# Questions on a Nanobody for the Hydrogenase Maturation Factor HypA

The target is the hydrogenase maturation factor HypA from Chloroflexota, possibly one domain of it.

Target sequence, numbered from its first residue: MALARNIIDIAVAAAEKEKADRIIGVNVVVGELRGIIPAQLIFCFGLMSENTLAAGAHLNLETRPLLGRCRTCQEDFAVKDYMYVCPRCEGQDIEIVSGTELRVRDIEVE

Starting nanobody, numbered straight along the chain: QVQLVESGGGLVQVGGSLRLSCVVSGSVRIGGFMGWYRQAPGKRREMVADIDFLGNAEYAGSVKGRFTISRDNAKKTSYLQMNNVKPEDTGVYYCRLDAREIYWGQGTQVTVSS

A model of the two together, with the target as the first chain:
Amino acid sequence: MALARNIIDIAVAAAEKEKADRIIGVNVVVGELRGIIPAQLIFCFGLMSENTLAAGAHLNLETRPLLGRCRTCQEDFAVKDYMYVCPRCEGQDIEIVSGTELRVRDIEVE
Amino acid sequence: QVQLVESGGGLVQVGGSLRLSCVVSGSVRIGGFMGWYRQAPGKRREMVADIDFLGNAEYAGSVKGRFTISRDNAKKTSYLQMNNVKPEDTGVYYCRLDAREIYWGQGTQVTVSS
């Protein structure tokens, strides 16, 4: 899976720059809107990390909820059923402020 | 213990520049999201800028084009270069580290005067 490969490449590059011996954990923030199934990503990571610095490493996923911000009310709300409408004023000028993330946050090495 | 120490705050004239620094000590992890948040009196603390350990930065719309976040991973330091400051930039600026847990600095006051 291309996503698992990308995570591994990022983690290995960072570990090599710090001259680490191996990676024991990789922590990733994943937004709800990405539609990622955590068990599938973790499984693919395990398979694809073999014969790399990340072999045997734990992939930890922190999921971030889909949140919108009404630009009129300046309040955050949970977006449900893809309804981008402010629950307070019914406005449709909505900024997505959480839920689109796909970022490697940190790496644990030895 | 993980500690975050901000410096560089102070008084700056409208249109001027100021550079904030945050030094992280005690962290045992590679990376972490390093960020700057600010809080004006009576308002919520809001995100200003955030940068991952690869150097990819994100900005609040109100500061985009005027502020630049950077980091020096070897020194475990983040920087916020504030250019063309406006009165609405006044507030307490807090350093944030997101490395499995969230850590905050004590804050540094930035005051923009005319």
């Amino acid at each position: 899976m291309a996503l698992a490969r990308n995570i591994i490449d990022i983690a290995v590059a960072a570990a090599e720059k710090e001259k680490a011996d191996r990676i024991i954990g990789v922590n990733v923030v994943v937004g709800e809107l990405r539609g990622i199934i955590p068990a599938q990503l973790i499984f693919c990571f395990g398979l694809m990390s073999e014969n790399t610095l990340a072999a045997g490493a734990h992939l930890n996923l922190e999921t971030r909820p889909l949140l919108g911000r009404c630009r009129t009310c300046q309040e955050d709300f949970a977006v449900k059923d893809y309804m981008y409408v402010c629950p307070r004023c019914e406005g449709q000028d909505i900024e997505i402020v959480s839920g689109t993330e796909l970022r490697v946050r940190d790496i644990e090495v030895e | 213990q993980v500690q975050l120490v901000e410096s560089g705050g102070g008084l700056v004239q409208v249109g001027g520049s100021l550079r904030l620094s945050c030094v992280v000590s005690g962290s045992v992890r590679i990376g972490g999201f390093m960020g700057w948040y600010r809080q004006a009196p009576g308002k919520r603390r809001e995100m200003v800028a955030d940068i991952d350990f690869l150097g990819n930065a994100e900005y609040a719309g109100s500061v985009k084009g005027r502020f630049t976040i950077s980091r020096d991973n070897a020194k475990k330091t983040s920087y916020l270069q504030m250019n063309n400051v406006k009165p609405e930039d006044t507030g307490v600026y807090y350093c944030r580290l997101d490395a499995r847990e969230i850590y905050w600095g004590q804050g540094t006051q930035v005051t923009v005067s005319s």

Every structure and every binding outcome below is computed, not measured, and any of them may turn out to be mistaken.

## 1. G31Q/I51T

Problem: Two edits arrive together, Gly31 to glutamine in the first binding loop (CDR1) and Ile51 to threonine in the second (CDR2). Does G31Q/I51T cost us anything in predicted binding to the target?

Solution: No, binding is predicted to improve, and the pair is carried forward in the new reference. Gly31 only grazes the target's Arg105 and Asp106. Gln31 is modelled with hydrogen bonds to Glu18 and to the backbone of Ile107, and it lies against Asp106. Residue 51 touches Arg103 lightly before and after. Binder Arg29 also shifts its salt bridge from Glu108 to Glu18. The new polar contacts at 31 probably help, but the edits are not tested apart, so neither can claim the gain.

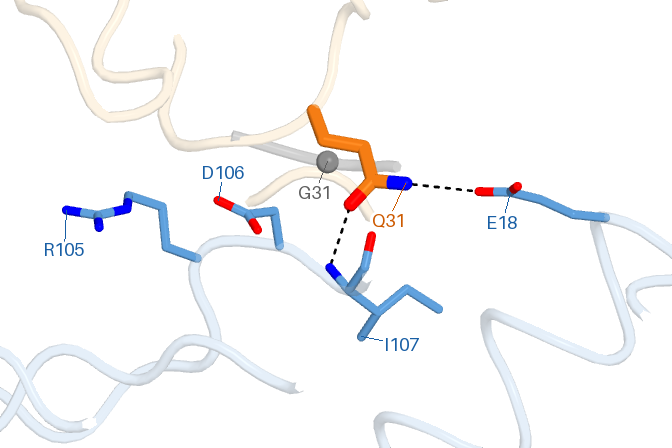
G31Q beside target residues Glu18, Arg105, Asp106 and Ile107, with the old side chain in gray, the new one in orange and the target in blue. Dashes in these pictures mark polar contacts in a single prediction; the description keeps to bonds found in a majority of the models.

## 2. F53N

Problem: Phe53 sits in CDR2, and the edit puts a smaller, polar asparagine there. Does F53N strengthen or weaken the predicted complex with the target?

Solution: It weakens it, by a large margin in the prediction, so the reference stays as it is. Phe53 lies against the target's Ala14, Val104, Arg105, Asp106 and Ile107, a broad contact for one side chain. The model cannot place the asparagine variant reliably, so its own contacts are unknown. A likely reason for the loss is that asparagine is too small and too polar to replace that aromatic surface.

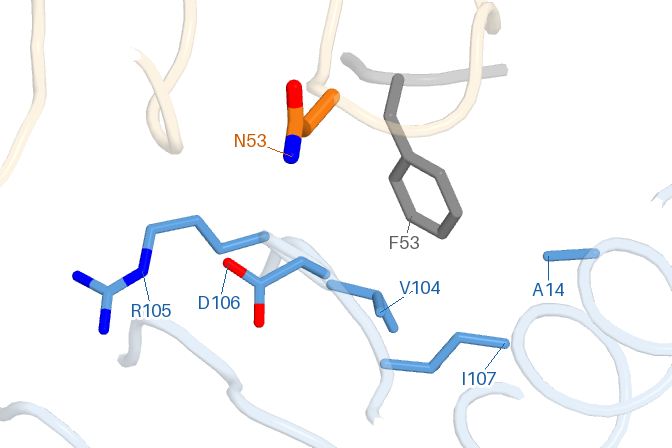
F53N beside target residues Ala14, Val104, Arg105, Asp106 and Ile107.

## 3. D50Q

Problem: Asp50, also in CDR2, becomes glutamine, which is polar but uncharged. I'd be much obliged if you could tell me whether D50Q improves the predicted affinity of this binder for the target.

Solution: No, predicted affinity drops sharply, and the edit is not kept. In the reference, Asp50 forms a salt bridge with the target's Arg103. Glutamine carries no charge and cannot form one. Losing that attraction is the probable cause, although the variant has no dependable modelled pose to check it against.

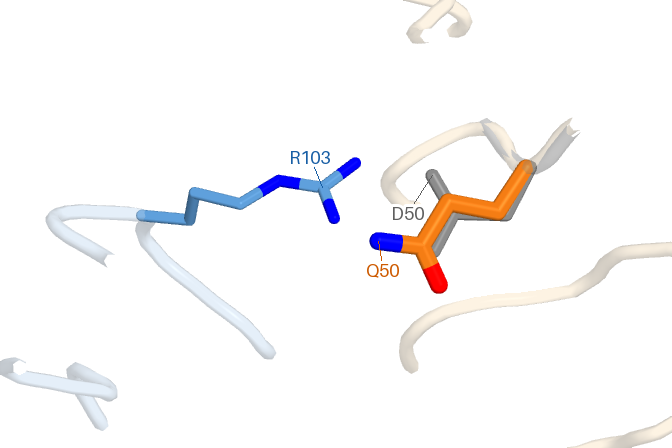
D50Q, with the variant laid onto the earlier design's pose, beside target residue Arg103.

## 4. L54Y

Problem: Leu54 is Phe53's neighbour in CDR2, and here it becomes tyrosine, which is larger, aromatic and carries a hydroxyl. Pick the right word for the L54Y variant's predicted binding: stronger or weaker?

Solution: Weaker, and by a wide margin as predicted, so we keep leucine. Leu54 rests on the target's Ala14, a small residue on a helix. Tyrosine might be too bulky for the space leucine fills, but that is only an inference, since the model gives no trustworthy placement for the new side chain.

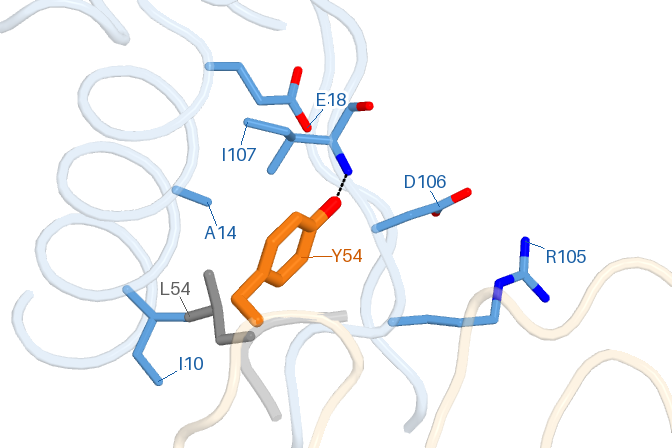
L54Y beside target residues Ile10, Ala14, Glu18, Arg105, Asp106 and Ile107.

## 5. Q31H

Problem: We return to position 31 in CDR1, where the reference now has glutamine, and try histidine. Would Q31H strengthen how the binder is predicted to grip the target?

Solution: No, it is expected to weaken the grip greatly, and Gln31 remains. That glutamine hydrogen-bonds to the target's Glu18 and to the backbone of Ile107, and it lies against Asp106. Histidine is also polar, but its ring has a different shape and may not be able to keep that set of contacts. The variant's pose is too uncertain to show which of them go.

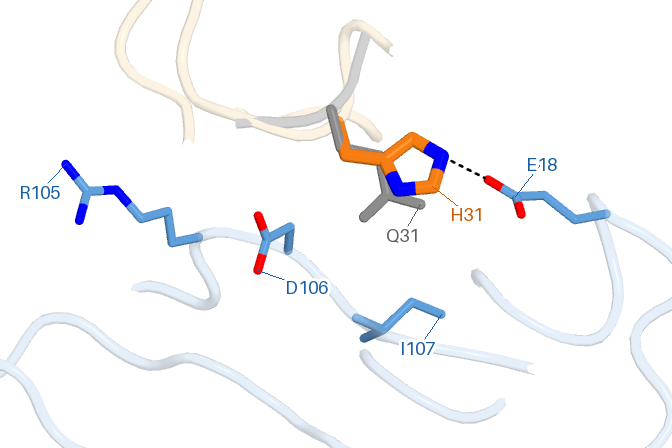
Q31H beside target residues Glu18, Arg105, Asp106 and Ile107.

## 6. R29N

Problem: Arg29, in CDR1, is long and positively charged. The edit makes it asparagine, which is short and neutral. Does R29N cost us anything in predicted binding to the target?

Solution: Yes, binding is predicted to be lost, plainly though not as heavily as in the previous step. Arg29 forms a salt bridge with the target's Glu18 and a hydrogen bond to the backbone of Ile107. Asn29 holds no steady contact with the target at all. It is shorter and has no charge to offer Glu18, which probably accounts for the drop. The reference keeps its arginine.

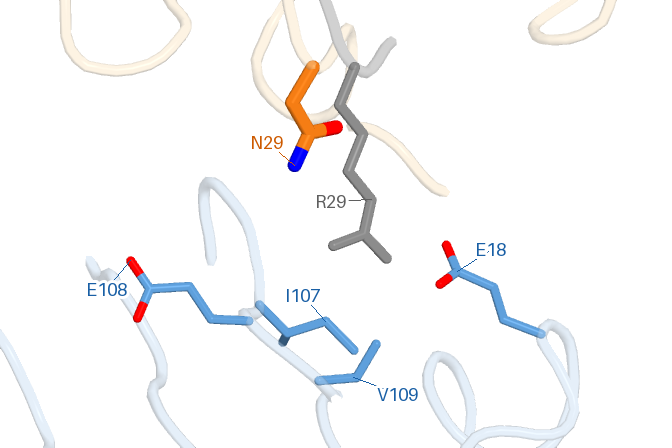
R29N beside target residues Glu18, Ile107, Glu108 and Val109.

## 7. Q31E

Problem: Glutamate is almost the same size and shape as glutamine but carries a negative charge, which makes this edit at CDR1 position 31 a neat test. Does Q31E strengthen or weaken the predicted complex with the target?

Solution: It weakens it, and the predicted loss is large, so glutamine stays. Gln31 works beside two acidic target residues, bonding to Glu18 and lying against Asp106. A negative charge placed there should be repelled by both, which is the likeliest reading. No confident structure of the variant is available to confirm it.

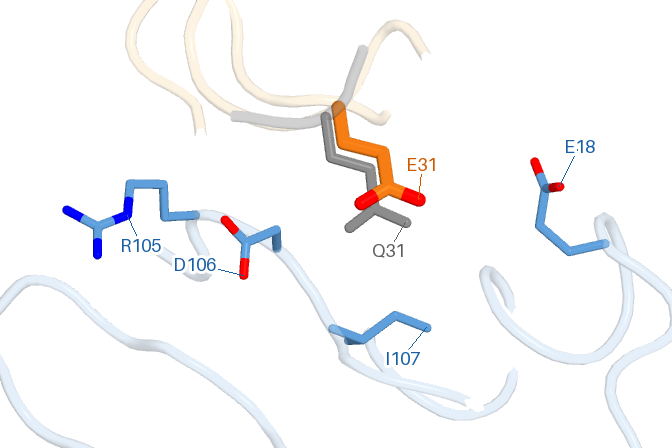
Q31E beside target residues Glu18, Arg105, Asp106 and Ile107.

## 8. D98E

Problem: Asp98 is in the third binding loop, CDR3. Glutamate keeps its negative charge and is one carbon longer. I'd be much obliged if you could tell me whether D98E improves the predicted affinity of this binder for the target.

Solution: Yes, predicted affinity improves, and Glu98 joins the reference. Asp98 has salt bridges with the target's Arg64 and Arg105. Glu98 keeps the one with Arg64 and lies against Arg105, while the backbone of neighbouring Ala99 gains a hydrogen bond to Arg105. Glu98 also comes near Glu62, a like charge that should count against it. Perhaps the extra length lets the loop settle better against Arg105, but the contacts don't prove it.

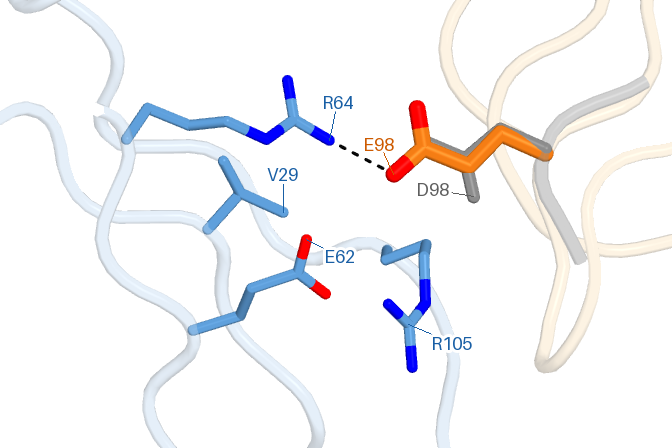
D98E beside target residues Val29, Glu62, Arg64 and Arg105.

## 9. E58W

Problem: Glu58, in CDR2, is exchanged for tryptophan, so a charge gives way to a large aromatic ring. Pick the right word for the E58W variant's predicted binding: stronger or weaker?

Solution: Neither; the two are predicted to be about equal, and the reference is unchanged. Glu58 has a salt bridge with the target's Arg103, while Trp58 lies flat against or alongside that same arginine. Contact with the ring seems to make up for the lost charge pair, which suggests that the salt bridge is not essential here.

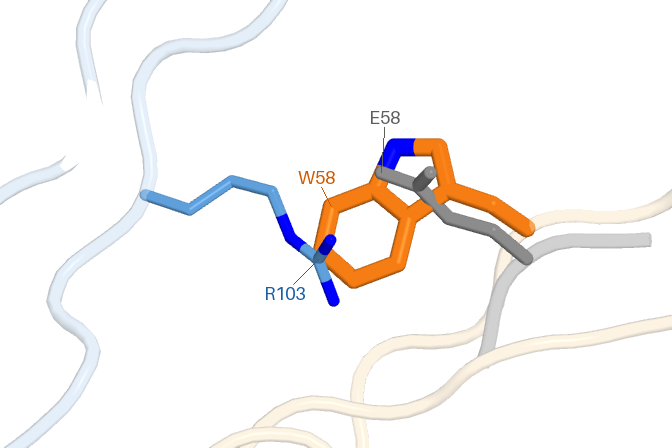
E58W beside target residue Arg103.

## 10. A99Q

Problem: Ala99 follows Glu98 in CDR3, and the edit gives it a longer, polar side chain. Would A99Q strengthen how the binder is predicted to grip the target?

Solution: No, predicted binding stays roughly where it was, and alanine is kept. The contact at this position is a hydrogen bond from the binder's backbone to the target's Arg105, and it is there with either residue. Since the side chain does not make that bond, changing it probably matters little.

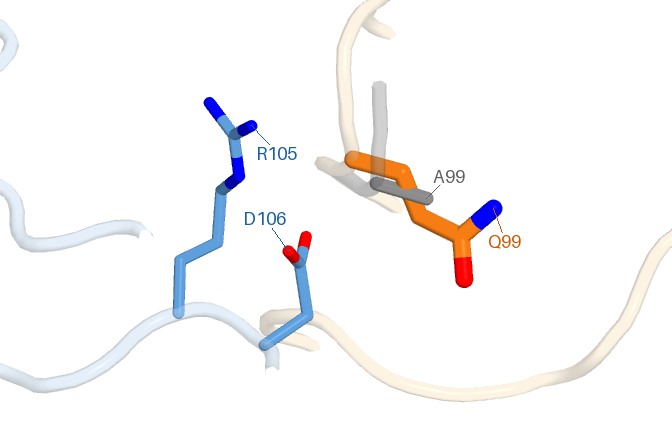
A99Q beside target residues Arg105 and Asp106.

## 11. D52S

Problem: Asp52, in CDR2, becomes serine, which is smaller and uncharged. Does D52S cost us anything in predicted binding to the target?

Solution: Yes, a great deal of binding is predicted to be lost, and the edit is dropped. That is surprising, because Asp52 makes only slight contact with the target's Arg103 and Val104. Ser52 has no steady contact, and the salt bridge between binder Arg29 and target Glu18 disappears too. Removing a negative charge near Arg103 may contribute, but the listed contacts don't fully explain so large a fall.

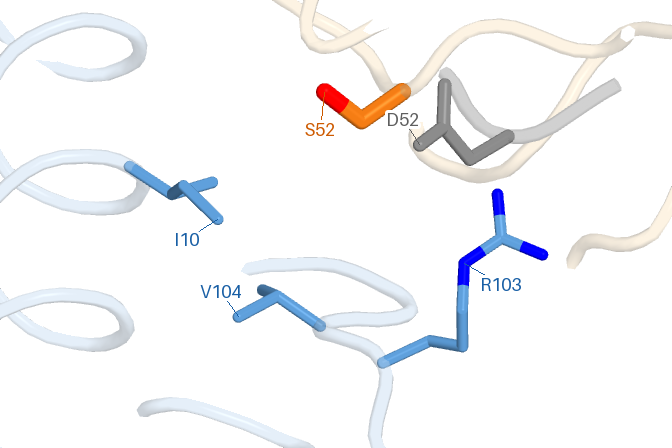
D52S beside target residues Ile10, Arg103 and Val104.

## 12. R29W

Problem: Position 29 in CDR1 comes up again, this time with arginine changed to tryptophan, which is large and aromatic but uncharged. Does R29W strengthen or weaken the predicted complex with the target?

Solution: It weakens it, with a large predicted loss, so Arg29 stays. The salt bridge to the target's Glu18 needs a positive charge, and tryptophan has none. Bulk is evidently no substitute in the prediction, just as the small asparagine was none, though the model cannot settle where the tryptophan would go.

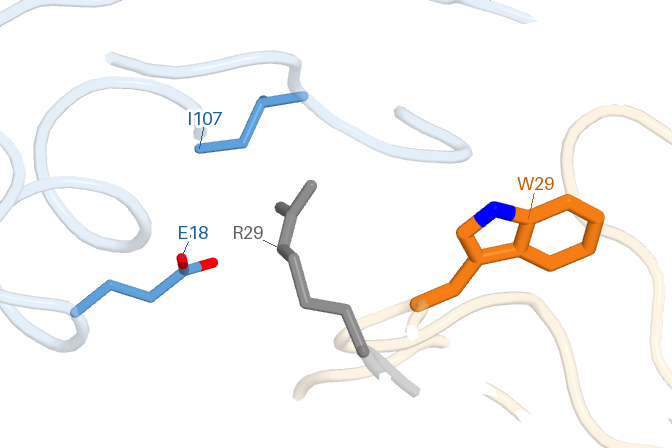
R29W, with the variant laid onto the earlier design's pose, beside target residues Glu18 and Ile107.

## 13. L54F/N56Y

Problem: Two CDR2 residues become aromatic at once, Leu54 as phenylalanine and Asn56 as tyrosine. I'd be much obliged if you could tell me whether L54F/N56Y improves the predicted affinity of this binder for the target.

Solution: No, predicted affinity falls steeply, and neither edit is kept. In the reference both residues touch the target only lightly, Leu54 at Ile10 and Asn56 at Arg103. Added bulk may be the trouble, and L54Y also did badly by itself, but this pair is never separated. With no reliable pose, the blame can't be divided.

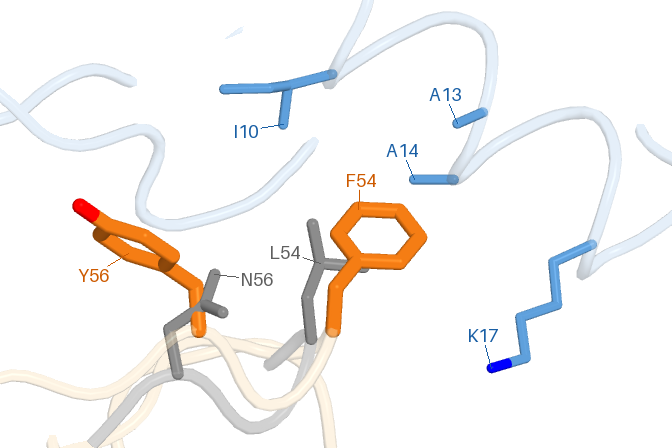
L54F/N56Y beside target residues Ile10, Ala13, Ala14 and Lys17.

## 14. F53S

Problem: Phe53 in CDR2 is tested a second time, now with serine, smaller still than asparagine. Pick the right word for the F53S variant's predicted binding: stronger or weaker?

Solution: Weaker, again by a large predicted margin, so phenylalanine holds its place. It covers the target's Ala14, Val104 and the side of Arg105. Serine is small and polar and can't cover that much, which fits the earlier result with asparagine. Its modelled position is likewise too doubtful to interpret.

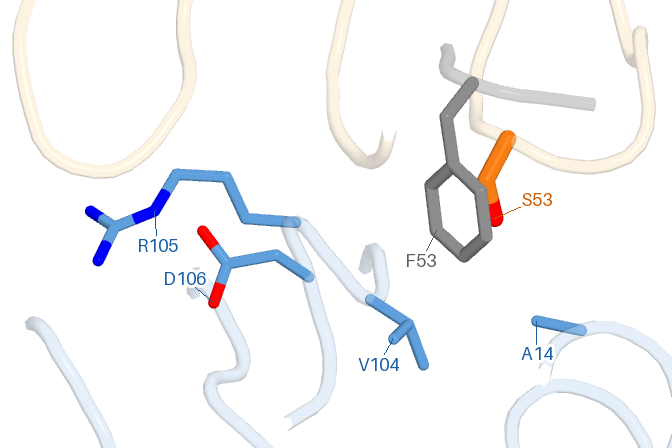
F53S beside target residues Ala14, Val104, Arg105 and Asp106.

## 15. R29K/F33S

Problem: Two CDR1 edits come together. R29K keeps the positive charge, while F33S swaps an aromatic ring for a small polar group. Would R29K/F33S strengthen how the binder is predicted to grip the target?

Solution: No, it is predicted to weaken the grip severely, and the reference keeps both residues. Arg29 bonds with the target's Glu18 and the backbone of Ile107, while Phe33 lies against Val29, Arg103, Val104 and Arg105. Serine would give up most of that surface, so F33S is a reasonable suspect. Still, the edits are not tested singly and the variant has no clear pose, so lysine's share remains unknown.

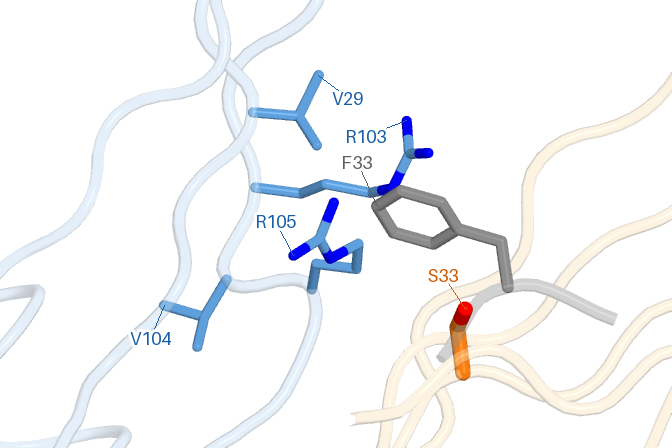
F33S, from the R29K/F33S pair, beside target residues Val29, Arg103, Val104 and Arg105.

## 16. E58R

Problem: Position 58 in CDR2 returns, with glutamate's negative charge reversed to arginine's positive one. Does E58R cost us anything in predicted binding to the target?

Solution: No, binding is predicted to gain, and Arg58 enters the reference. On charge alone we would expect the opposite: Glu58 has a salt bridge with the target's Arg103, whereas Arg58 brings a like charge close to it. Arg58 does lie against Arg103, as Trp58 did, but tryptophan brought no gain. The contacts therefore leave this improvement unexplained.

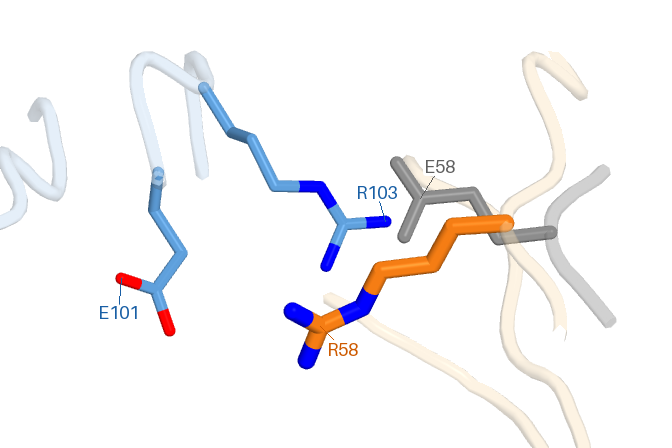
E58R beside target residues Glu101 and Arg103.

## The design we end with

The best design overall is the reference after E58R. It carries G31Q, I51T, D98E and E58R, and is predicted to bind far better than the start, with moderate confidence in its modelled interface.

Final nanobody: QVQLVESGGGLVQVGGSLRLSCVVSGSVRIQGFMGWYRQAPGKRREMVADTDFLGNARYAGSVKGRFTISRDNAKKTSYLQMNNVKPEDTGVYYCRLEAREIYWGQGTQVTVSS

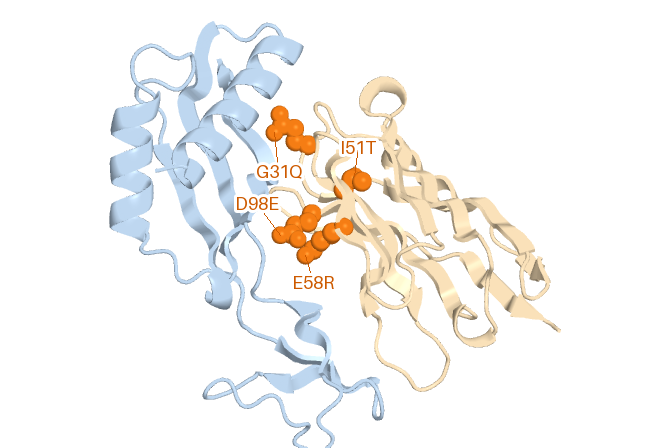
The whole final complex, with the target in pale blue, the binder in pale orange and the side chains that differ from the start as orange spheres.

## What this target wants from a binder

The predictions favor a binder that meets HypA's strand from Arg103 to Ile107 with both aromatic surface and well-placed charge. Position 53 wants a large aromatic residue, since both small polar replacements fail badly. Phe33 probably plays a similar part, though it was only tested alongside another edit.

Charge has to match the neighbourhood. Near Arg103, position 50 favors aspartate over neutral glutamine, and Asp52 is worth keeping even though its contacts don't show why. Near Arg64 and Arg105, position 98 wants a negative charge, with glutamate favored over aspartate. Close to Glu18, position 29 favors arginine over asparagine or tryptophan, while lysine remains unresolved. Position 31 favors glutamine over histidine or glutamate.

Some positions are more forgiving. Position 99 accepts alanine or glutamine, and position 58 accepts glutamate or tryptophan and does best with arginine, for reasons still unclear. Avoid tyrosine at 54, be wary of phenylalanine there, and don't trade away the aromatic or charged anchors for small neutral residues.